User: The target is an SCP2 domain-containing protein from Nitrospirota.

Target sequence: MHRRRYGSRATMTPPALKAFFQALPRALDRDAAEDLDAVYQFDLSGPQGGQYVVKIQDGACVVEEGRHPDPHVTLAMAGEDCMKVLNGQLSGPSVLMSGRLRITGDIGLAMQLKALFPTLT

Starting nanobody sequence: QWQLVESGGGLVQAGGSLRLSCTASGFTFPNLVRGWYRQTAGNEREWVAFIFAGDFTSYADSVKGRFTISRDNAKNTVYLQMNSLKPEDTAVYYCAAFDDPGDKESWGQGTPVTVSS

A model of the two together, with the target as the first chain:
Amino acid sequence: MHRRRYGSRATMTPPALKAFFQALPRALDRDAAEDLDAVYQFDLSGPQGGQYVVKIQDGACVVEEGRHPDPHVTLAMAGEDCMKVLNGQLSGPSVLMSGRLRITGDIGLAMQLKALFPTLT
Amino acid sequence: QWQLVESGGGLVQAGGSLRLSCTASGFTFPNLVRGWYRQTAGNEREWVAFIFAGDFTSYADSVKGRFTISRDNAKNTVYLQMNSLKPEDTAVYYCAAFDDPGDKESWGQGTPVTVSS
Repeated sequence: MHRRRYGSRATMTPPALKAFFQALPRALDRDAAEDLDAVYQFDLSGPQGGQYVVKIQDGACVVEEGRHPDPHVTLAMAGEDCMKVLNGQLSGPSVLMSGRLRITGDIGLAMQLKALFPTLT
Repeated sequence: QWQLVESGGGLVQAGGSLRLSCTASGFTFPNLVRGWYRQTAGNEREWVAFIFAGDFTSYADSVKGRFTISRDNAKNTVYLQMNSLKPEDTAVYYCAAFDDPGDKESWGQGTPVTVSS
């Protein structure tokens, strides 16, 4: 018995999350970032997710794709839920209280994200 | 399920401008993340621009400073203003909407853009 495998299509749609994180440094509130030195790890699971490092130092923000060896705080959630937050369909507090968002490390830094990036809803 | 319709493509000389439109129907949700992609023959689609809630935008390096994405929620429409066009911008332009990390390729038919030298 011969089985034929349909060819897989290459992913033709880069994740919108990647485009969001690439533009994130432009959204930094420099006053809120004053004297802050922090490394945030975002672990976004699922087909459209990804891993992103947001480094804040000297009032500047640098974003890199991948995993940092020693982040101050890690935020983990499904990429789908992250997209719903970005779409305004879920709020940050709701994803935390429902267990959709897991935070490890410095929770105080996680709580500062809204102030650092006021366009994050 | 939503439907997306692109329009506004055509033939333009290098240095010229075009405005693309993408109208969505069938949505009842708030501002979804919307984007533009383009594709040349024999190549994968590449992203061009995204617009997020709060009108936060992101652009590919190749179009920064020349292209502007915007939206009109009353018309459920997203625009791509393309200025200082180059022959390298010649492609079929597709819009997309994203609210689901699953297999969610919600694409329009595409609108062809040709930039002549």

Model: All structures and binding outcomes here are computed predictions, not laboratory measurements.

User: Numbering each chain sequentially, what does V to T at position 33 of the binder do?

Model: The predicted effect is positive. In CDR1, V33 rests against target M83 and L86, and its backbone hydrogen-bonds to target N87. Threonine gives up L86 but keeps the rest and adds another hydrogen bond to N87. A hydroxyl on a valine-sized side chain probably suits this partly polar spot. This candidate becomes the parent sequence.

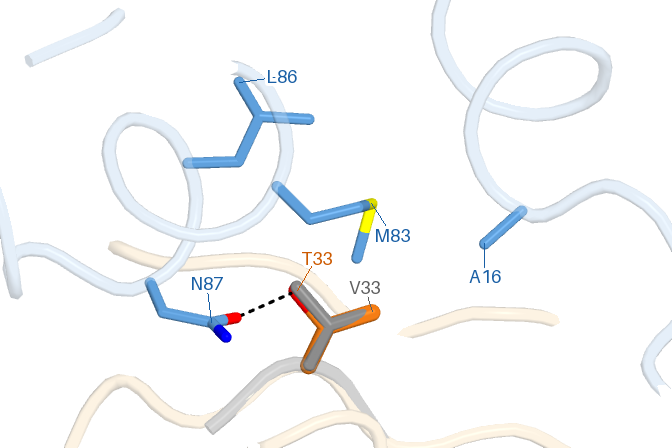
V to T at position 33, with the old side chain gray, the new one orange, and target A16, M83, L86 and N87 blue. Each close-up shows one of several predicted models, with close polar atoms joined by dashes; only those that persist from model to model count as bonds in the text.

User: What about T to L at position 33?

Model: It underperforms badly in silico. T33 engages target M83 and N87, whereas the leucine variant cannot be placed reliably on the target. Leucine is longer and lacks the hydroxyl. Since valine also lacks it and still docks, size or shape is the likelier problem. T33 stays.

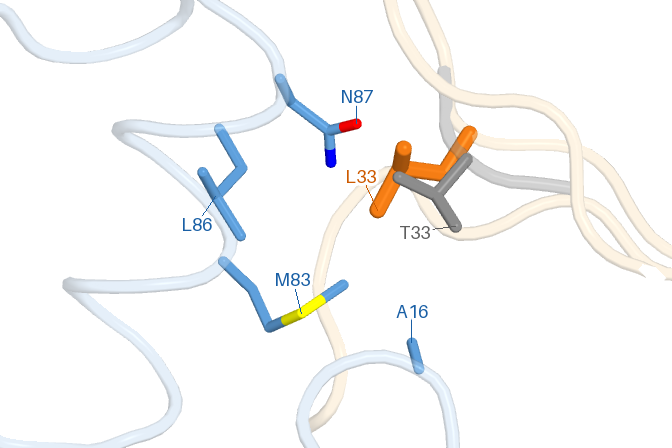
T to L at position 33, with target M83, L86 and N87.

User: How do F to Y at position 50 and P to S at position 101 fare together?

Model: The predicted effect is neutral. Either ring at CDR2 position 50 lies against target A16 and A19. In CDR3, P101 grazes target M83, while S101 grazes K84 and Q89. The binder shifts, gaining backbone hydrogen bonds from its D100 and D103 to target Q89 and Q48, but losing the one from its F98 to target N87. These changes may cancel, and neither substitution is kept.

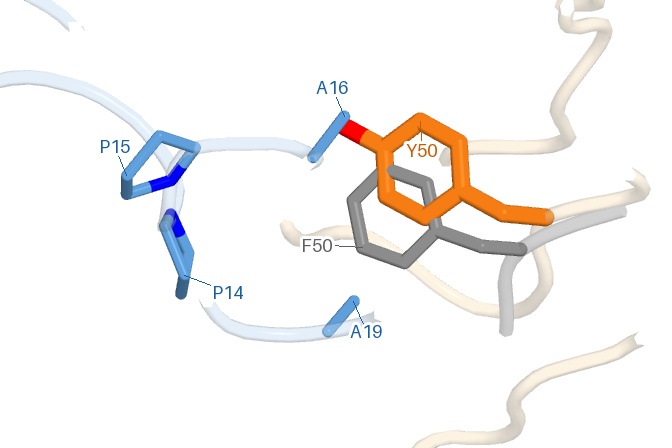
F to Y at position 50, with target P14, P15, A16 and A19.

User: And A to I at position 53?

Model: It performs about level with the parent sequence in silico. A53 in CDR2 only brushes target L86, while isoleucine settles against L86 and L120. The pose adjusts, bringing binder F56 against target L24. The added hydrophobic contact yields no clear benefit, so alanine remains.

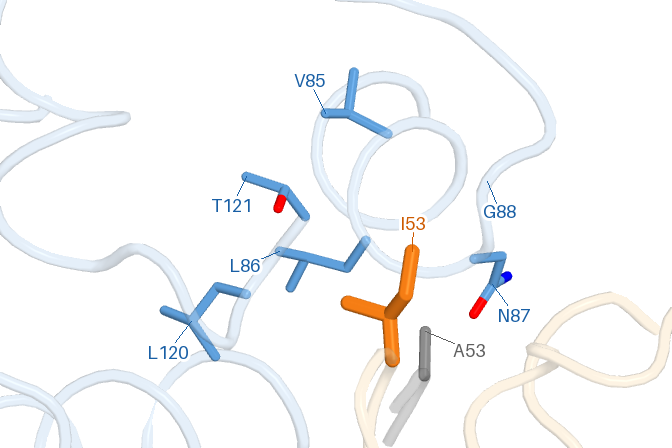
A to I at position 53, with target L86, L120 and T121.

User: What happens with N to L at position 31 plus E to Q at position 105?

Model: The pair gives a predicted loss. N31 in CDR1 lightly touches target L86 and N87, and leucine reaches only N87. Neither residue at CDR3 position 105 holds a steady contact. As the pose moves, binder L32 gains a backbone hydrogen bond with target N87 and contact with G88. Binder T33 bonds to the backbone of target L86 but loses M83 and its side-chain bond to N87. This candidate alone cannot assign blame, and both substitutions are dropped.

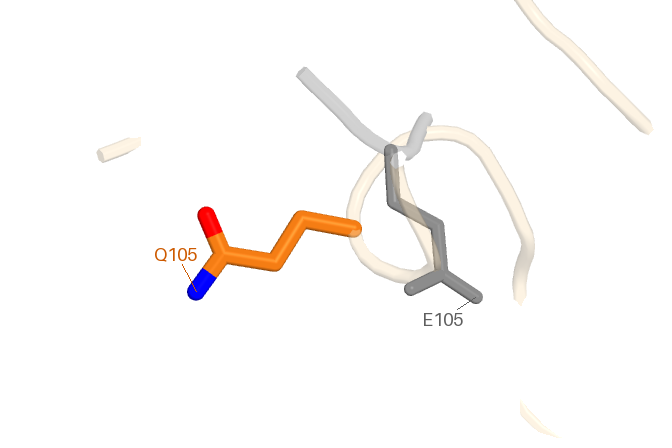
E to Q at position 105, with the old binder laid onto the new pose and no target residue close enough to draw.

User: What does F to T at position 56 do?

Model: The predicted effect is strongly negative. F56 in CDR2 covers a hydrophobic patch formed by target F20, A23, A27 and L120. With threonine, no dependable binding pose emerges, plausibly because it is too short and polar to cover that surface.

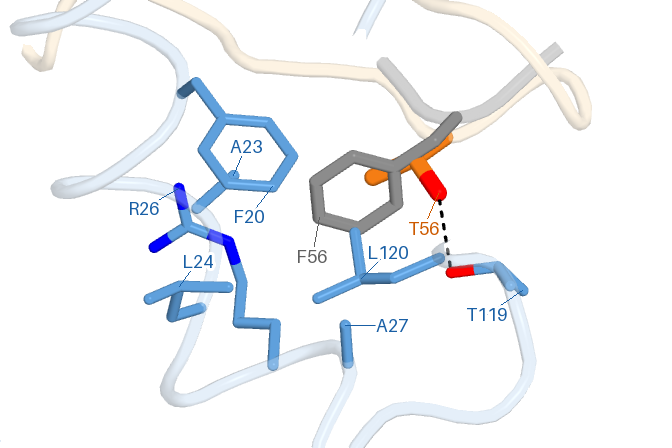
F to T at position 56, with target F20, A23, A27 and L120.

User: How about N to L at position 31 alone?

Model: This candidate underperforms in silico. Leucine again loses the faint contact with target L86, and the same rearrangement follows, costing binder T33 its contact with target M83 and its side-chain bond to N87. The substitution at 31 is thus enough to produce a loss without the one at 105. N31 is retained, and may help position the loop despite hardly meeting the target.

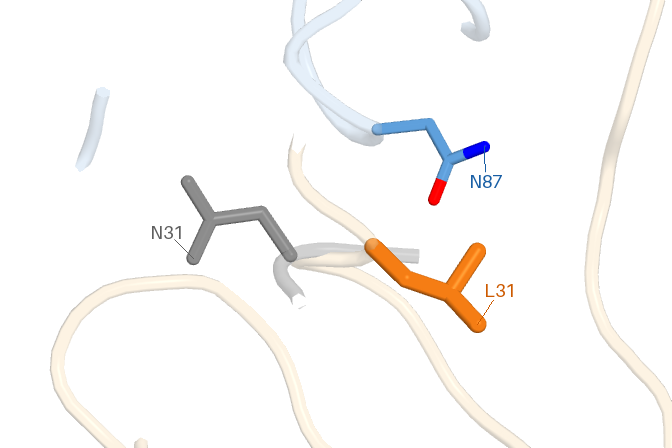
N to L at position 31, with target N87.

User: And F to S at position 56?

Model: A large predicted loss follows. The ring that meets target F20, A23, A27 and L120 is gone, and the complex has no reliable arrangement. As with threonine, a small polar side chain seems a poor match for this patch.

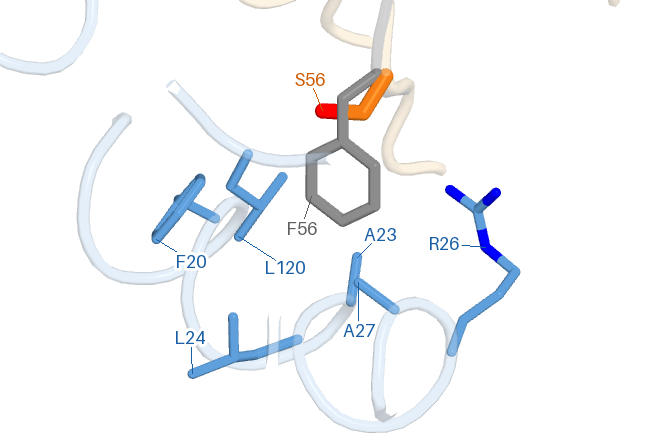
F to S at position 56, laid onto the earlier design's pose, with target F20, A23, A27 and L120.

User: What about F to L at position 56?

Model: It outperforms the parent sequence by a wide margin in silico. Leucine keeps target F20, A23, A27 and L120 and also reaches R26. The binder resettles, with its F52 trading target L86 for A19. The patch appears to need a hydrophobic side chain, and branched leucine may fit the helical surface better than a flat ring. The parent sequence now carries T33 and L56.

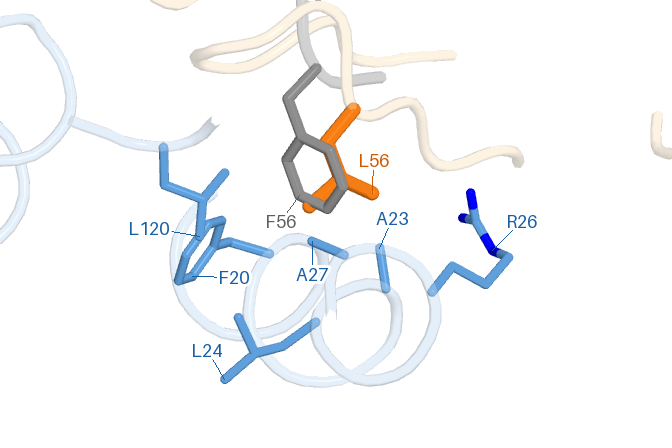
F to L at position 56, with target F20, A23, R26, A27 and L120.

User: How does S to V at position 58 fare?

Model: The result is a large predicted loss. S58 in CDR2 sits against target A19 and hydrogen-bonds to its backbone. Valine touches both A19 and A23 but cannot make that bond, and the shifted pose separates binder W47 from target P14. Extra bulk, the missing hydroxyl or both could be responsible. Serine stays.

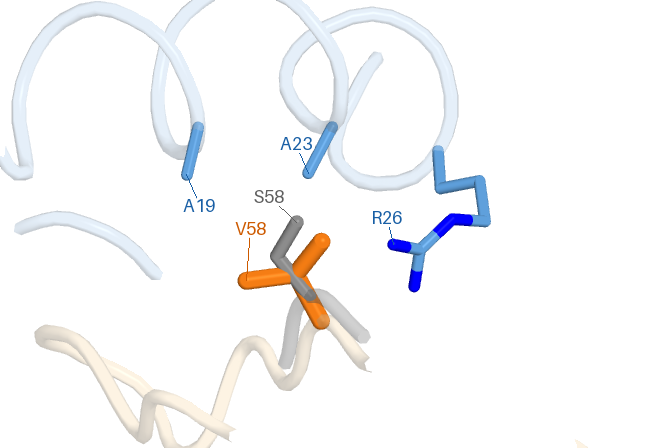
S to V at position 58, with target A19, A23 and R26.

User: What comes of G to T at position 102?

Model: Its predicted effect is negative. Both residues at this CDR3 position merely skim target E80, so the contacts do not explain the result. The pose does move, and the loop may depend on glycine's flexibility.

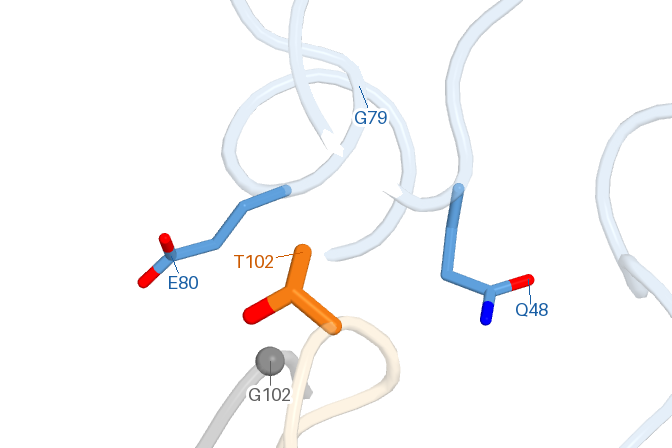
G to T at position 102, with target Q48, G79 and E80.

User: And F to L at position 50?

Model: In silico, it underperforms. F50 spans target A16 and A19, while leucine reaches only A16. A new contact between binder Y37 and target P14 apparently does not compensate. Since tyrosine also spans both alanines, the breadth of an aromatic ring seems useful here, and F50 is kept.

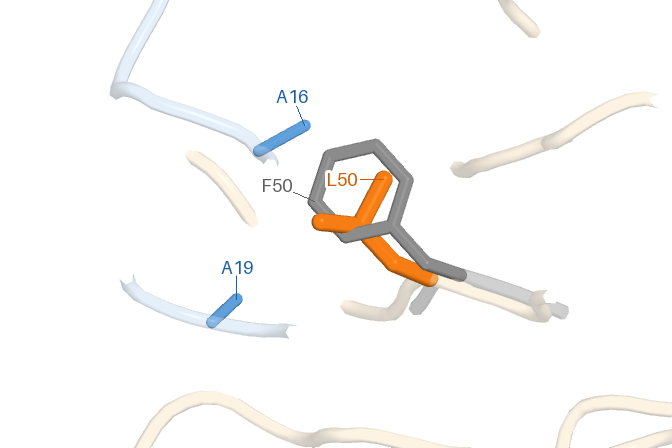
F to L at position 50, with target A16 and A19.

User: What about F to Y at position 29 with L to G at position 32?

Model: Together they bring a predicted gain. In CDR1, F29 contacts target Q89, and tyrosine extends this to G88. L32 leans on target N87, which glycine scarcely reaches. Elsewhere, binder D99 now meets N87 and binder D103 forms a salt bridge with target K84, while binder S58 loses its hydrogen bond to target A19. Removing the leucine may let CDR3 approach, but neither substitution can be credited alone. Both enter the parent sequence.

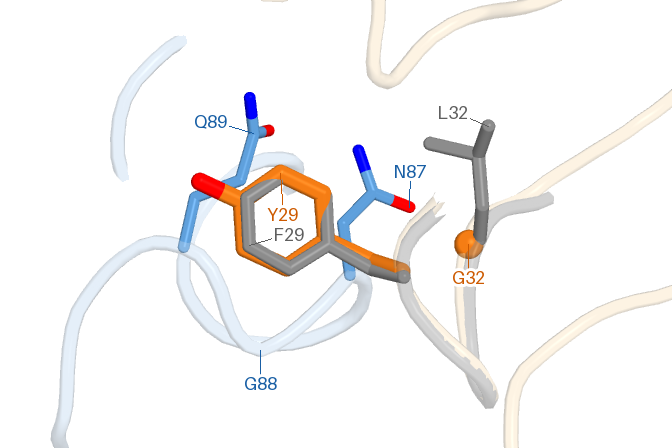
F to Y at position 29 and L to G at position 32, with target N87, G88 and Q89.

User: What does A to F at position 53 do?

Model: It underperforms severely in silico. In the current parent sequence, A53 nestles against target L120. Phenylalanine meets the target's terminal T121 instead, suggesting that the ring cannot fit where the methyl group sits. Binder T33 and S58 gain hydrogen bonds to the target backbone at L86 and A19, but these do not rescue the candidate.

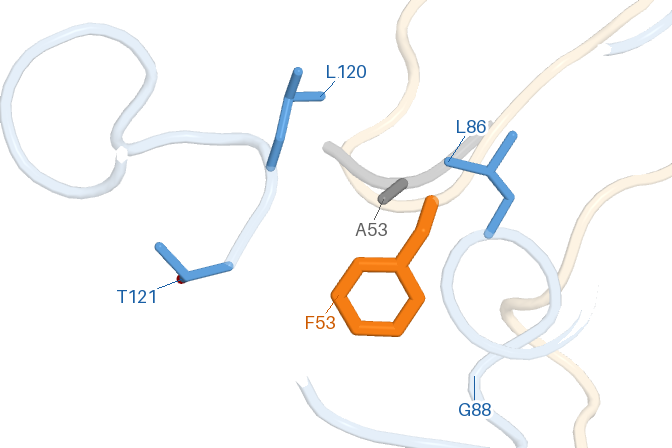
A to F at position 53, with target L86, G88, L120 and T121.

User: How about T to R at position 33?

Model: The predicted effect is sharply negative. Threonine's fit against target M83 and N87 gives way to a complex with no trustworthy pose. Arginine can donate hydrogen bonds, but it is long and charged. Together with the leucine result, this points to a site with little spare room.

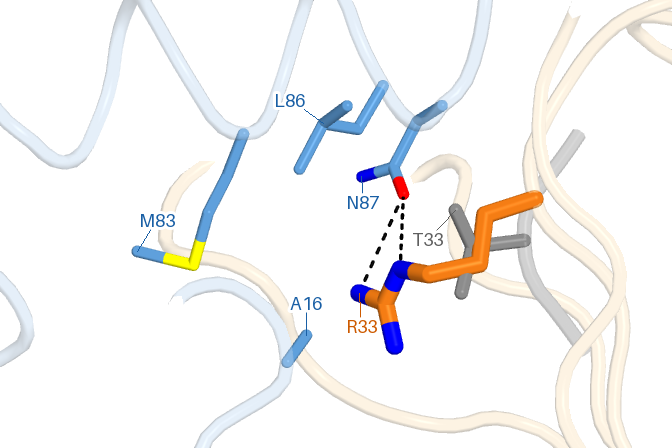
T to R at position 33, with target M83, L86 and N87.

User: And L to Y at position 56 with E to Q at position 105?

Model: This candidate shows a large predicted loss. Tyrosine keeps most of leucine's contacts and hydrogen-bonds to the target backbone at F20 and L24, but loses R26. Binder E105 only brushes target Q48, whereas Q105 bonds to target T13. Binder F52 and A53 part from target A16 and L120, respectively, and the salt bridge from binder D103 to target K84 breaks. The larger ring may displace its neighbors, though the two substitutions are not separated here. Neither is kept.

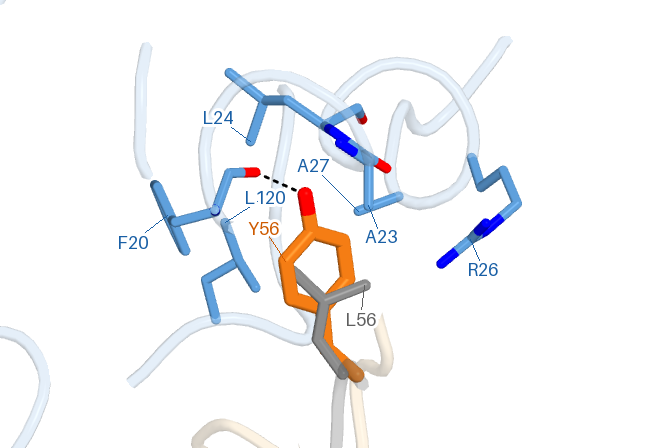
L to Y at position 56, with target F20, L24, R26 and L120.

User: Which candidate ranks highest overall?

Model: It is the one combining F to Y at position 29, L to G at position 32, V to T at position 33 and F to L at position 56. It far outperforms the starting nanobody in silico, and its interface is predicted with confidence.

Final sequence: QWQLVESGGGLVQAGGSLRLSCTASGFTYPNGTRGWYRQTAGNEREWVAFIFAGDLTSYADSVKGRFTISRDNAKNTVYLQMNSLKPEDTAVYYCAAFDDPGDKESWGQGTPVTVSS

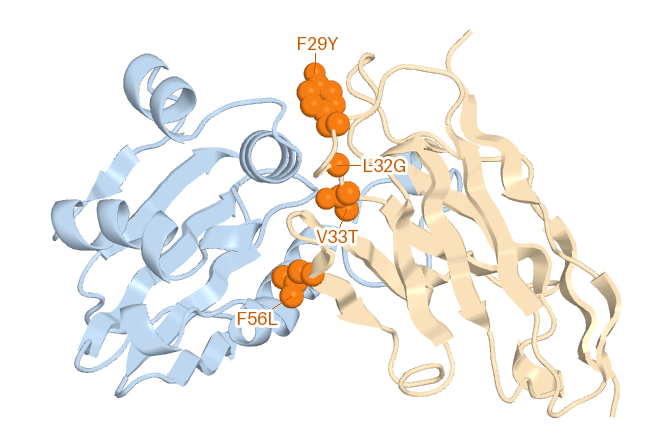
The whole final complex, with the target pale blue, the binder pale orange and the side chains that differ from the start as orange spheres.

User: What does this target want from a binder?

Model: The predictions favor a closely fitted hydrophobic CDR2. Binder L56 covers target F20, A23, R26, A27 and L120, while the aromatic binder residues W47, F50 and F52 lie over target P14, A16, A19 and F20. Small side chains suit the neighboring binder positions, serine at 58 and alanine at 53, although isoleucine at 53 is tolerated in an earlier parent sequence.

Around target N87, they favor a compact polar fit: threonine at binder position 33, supported by a backbone hydrogen bond from binder F98. Binder Y29 and G32 are favored as a pair, accompanied by a salt bridge from binder D103 to target K84.

On the binder, the predictions argue against long side chains at 33, small polar ones at 56, phenylalanine at 53, valine at 58 and losing the ring at 50. Tyrosine at 56 is suspect too. They also favor keeping N31 and G102, where substitutions move the whole pose despite little direct contact.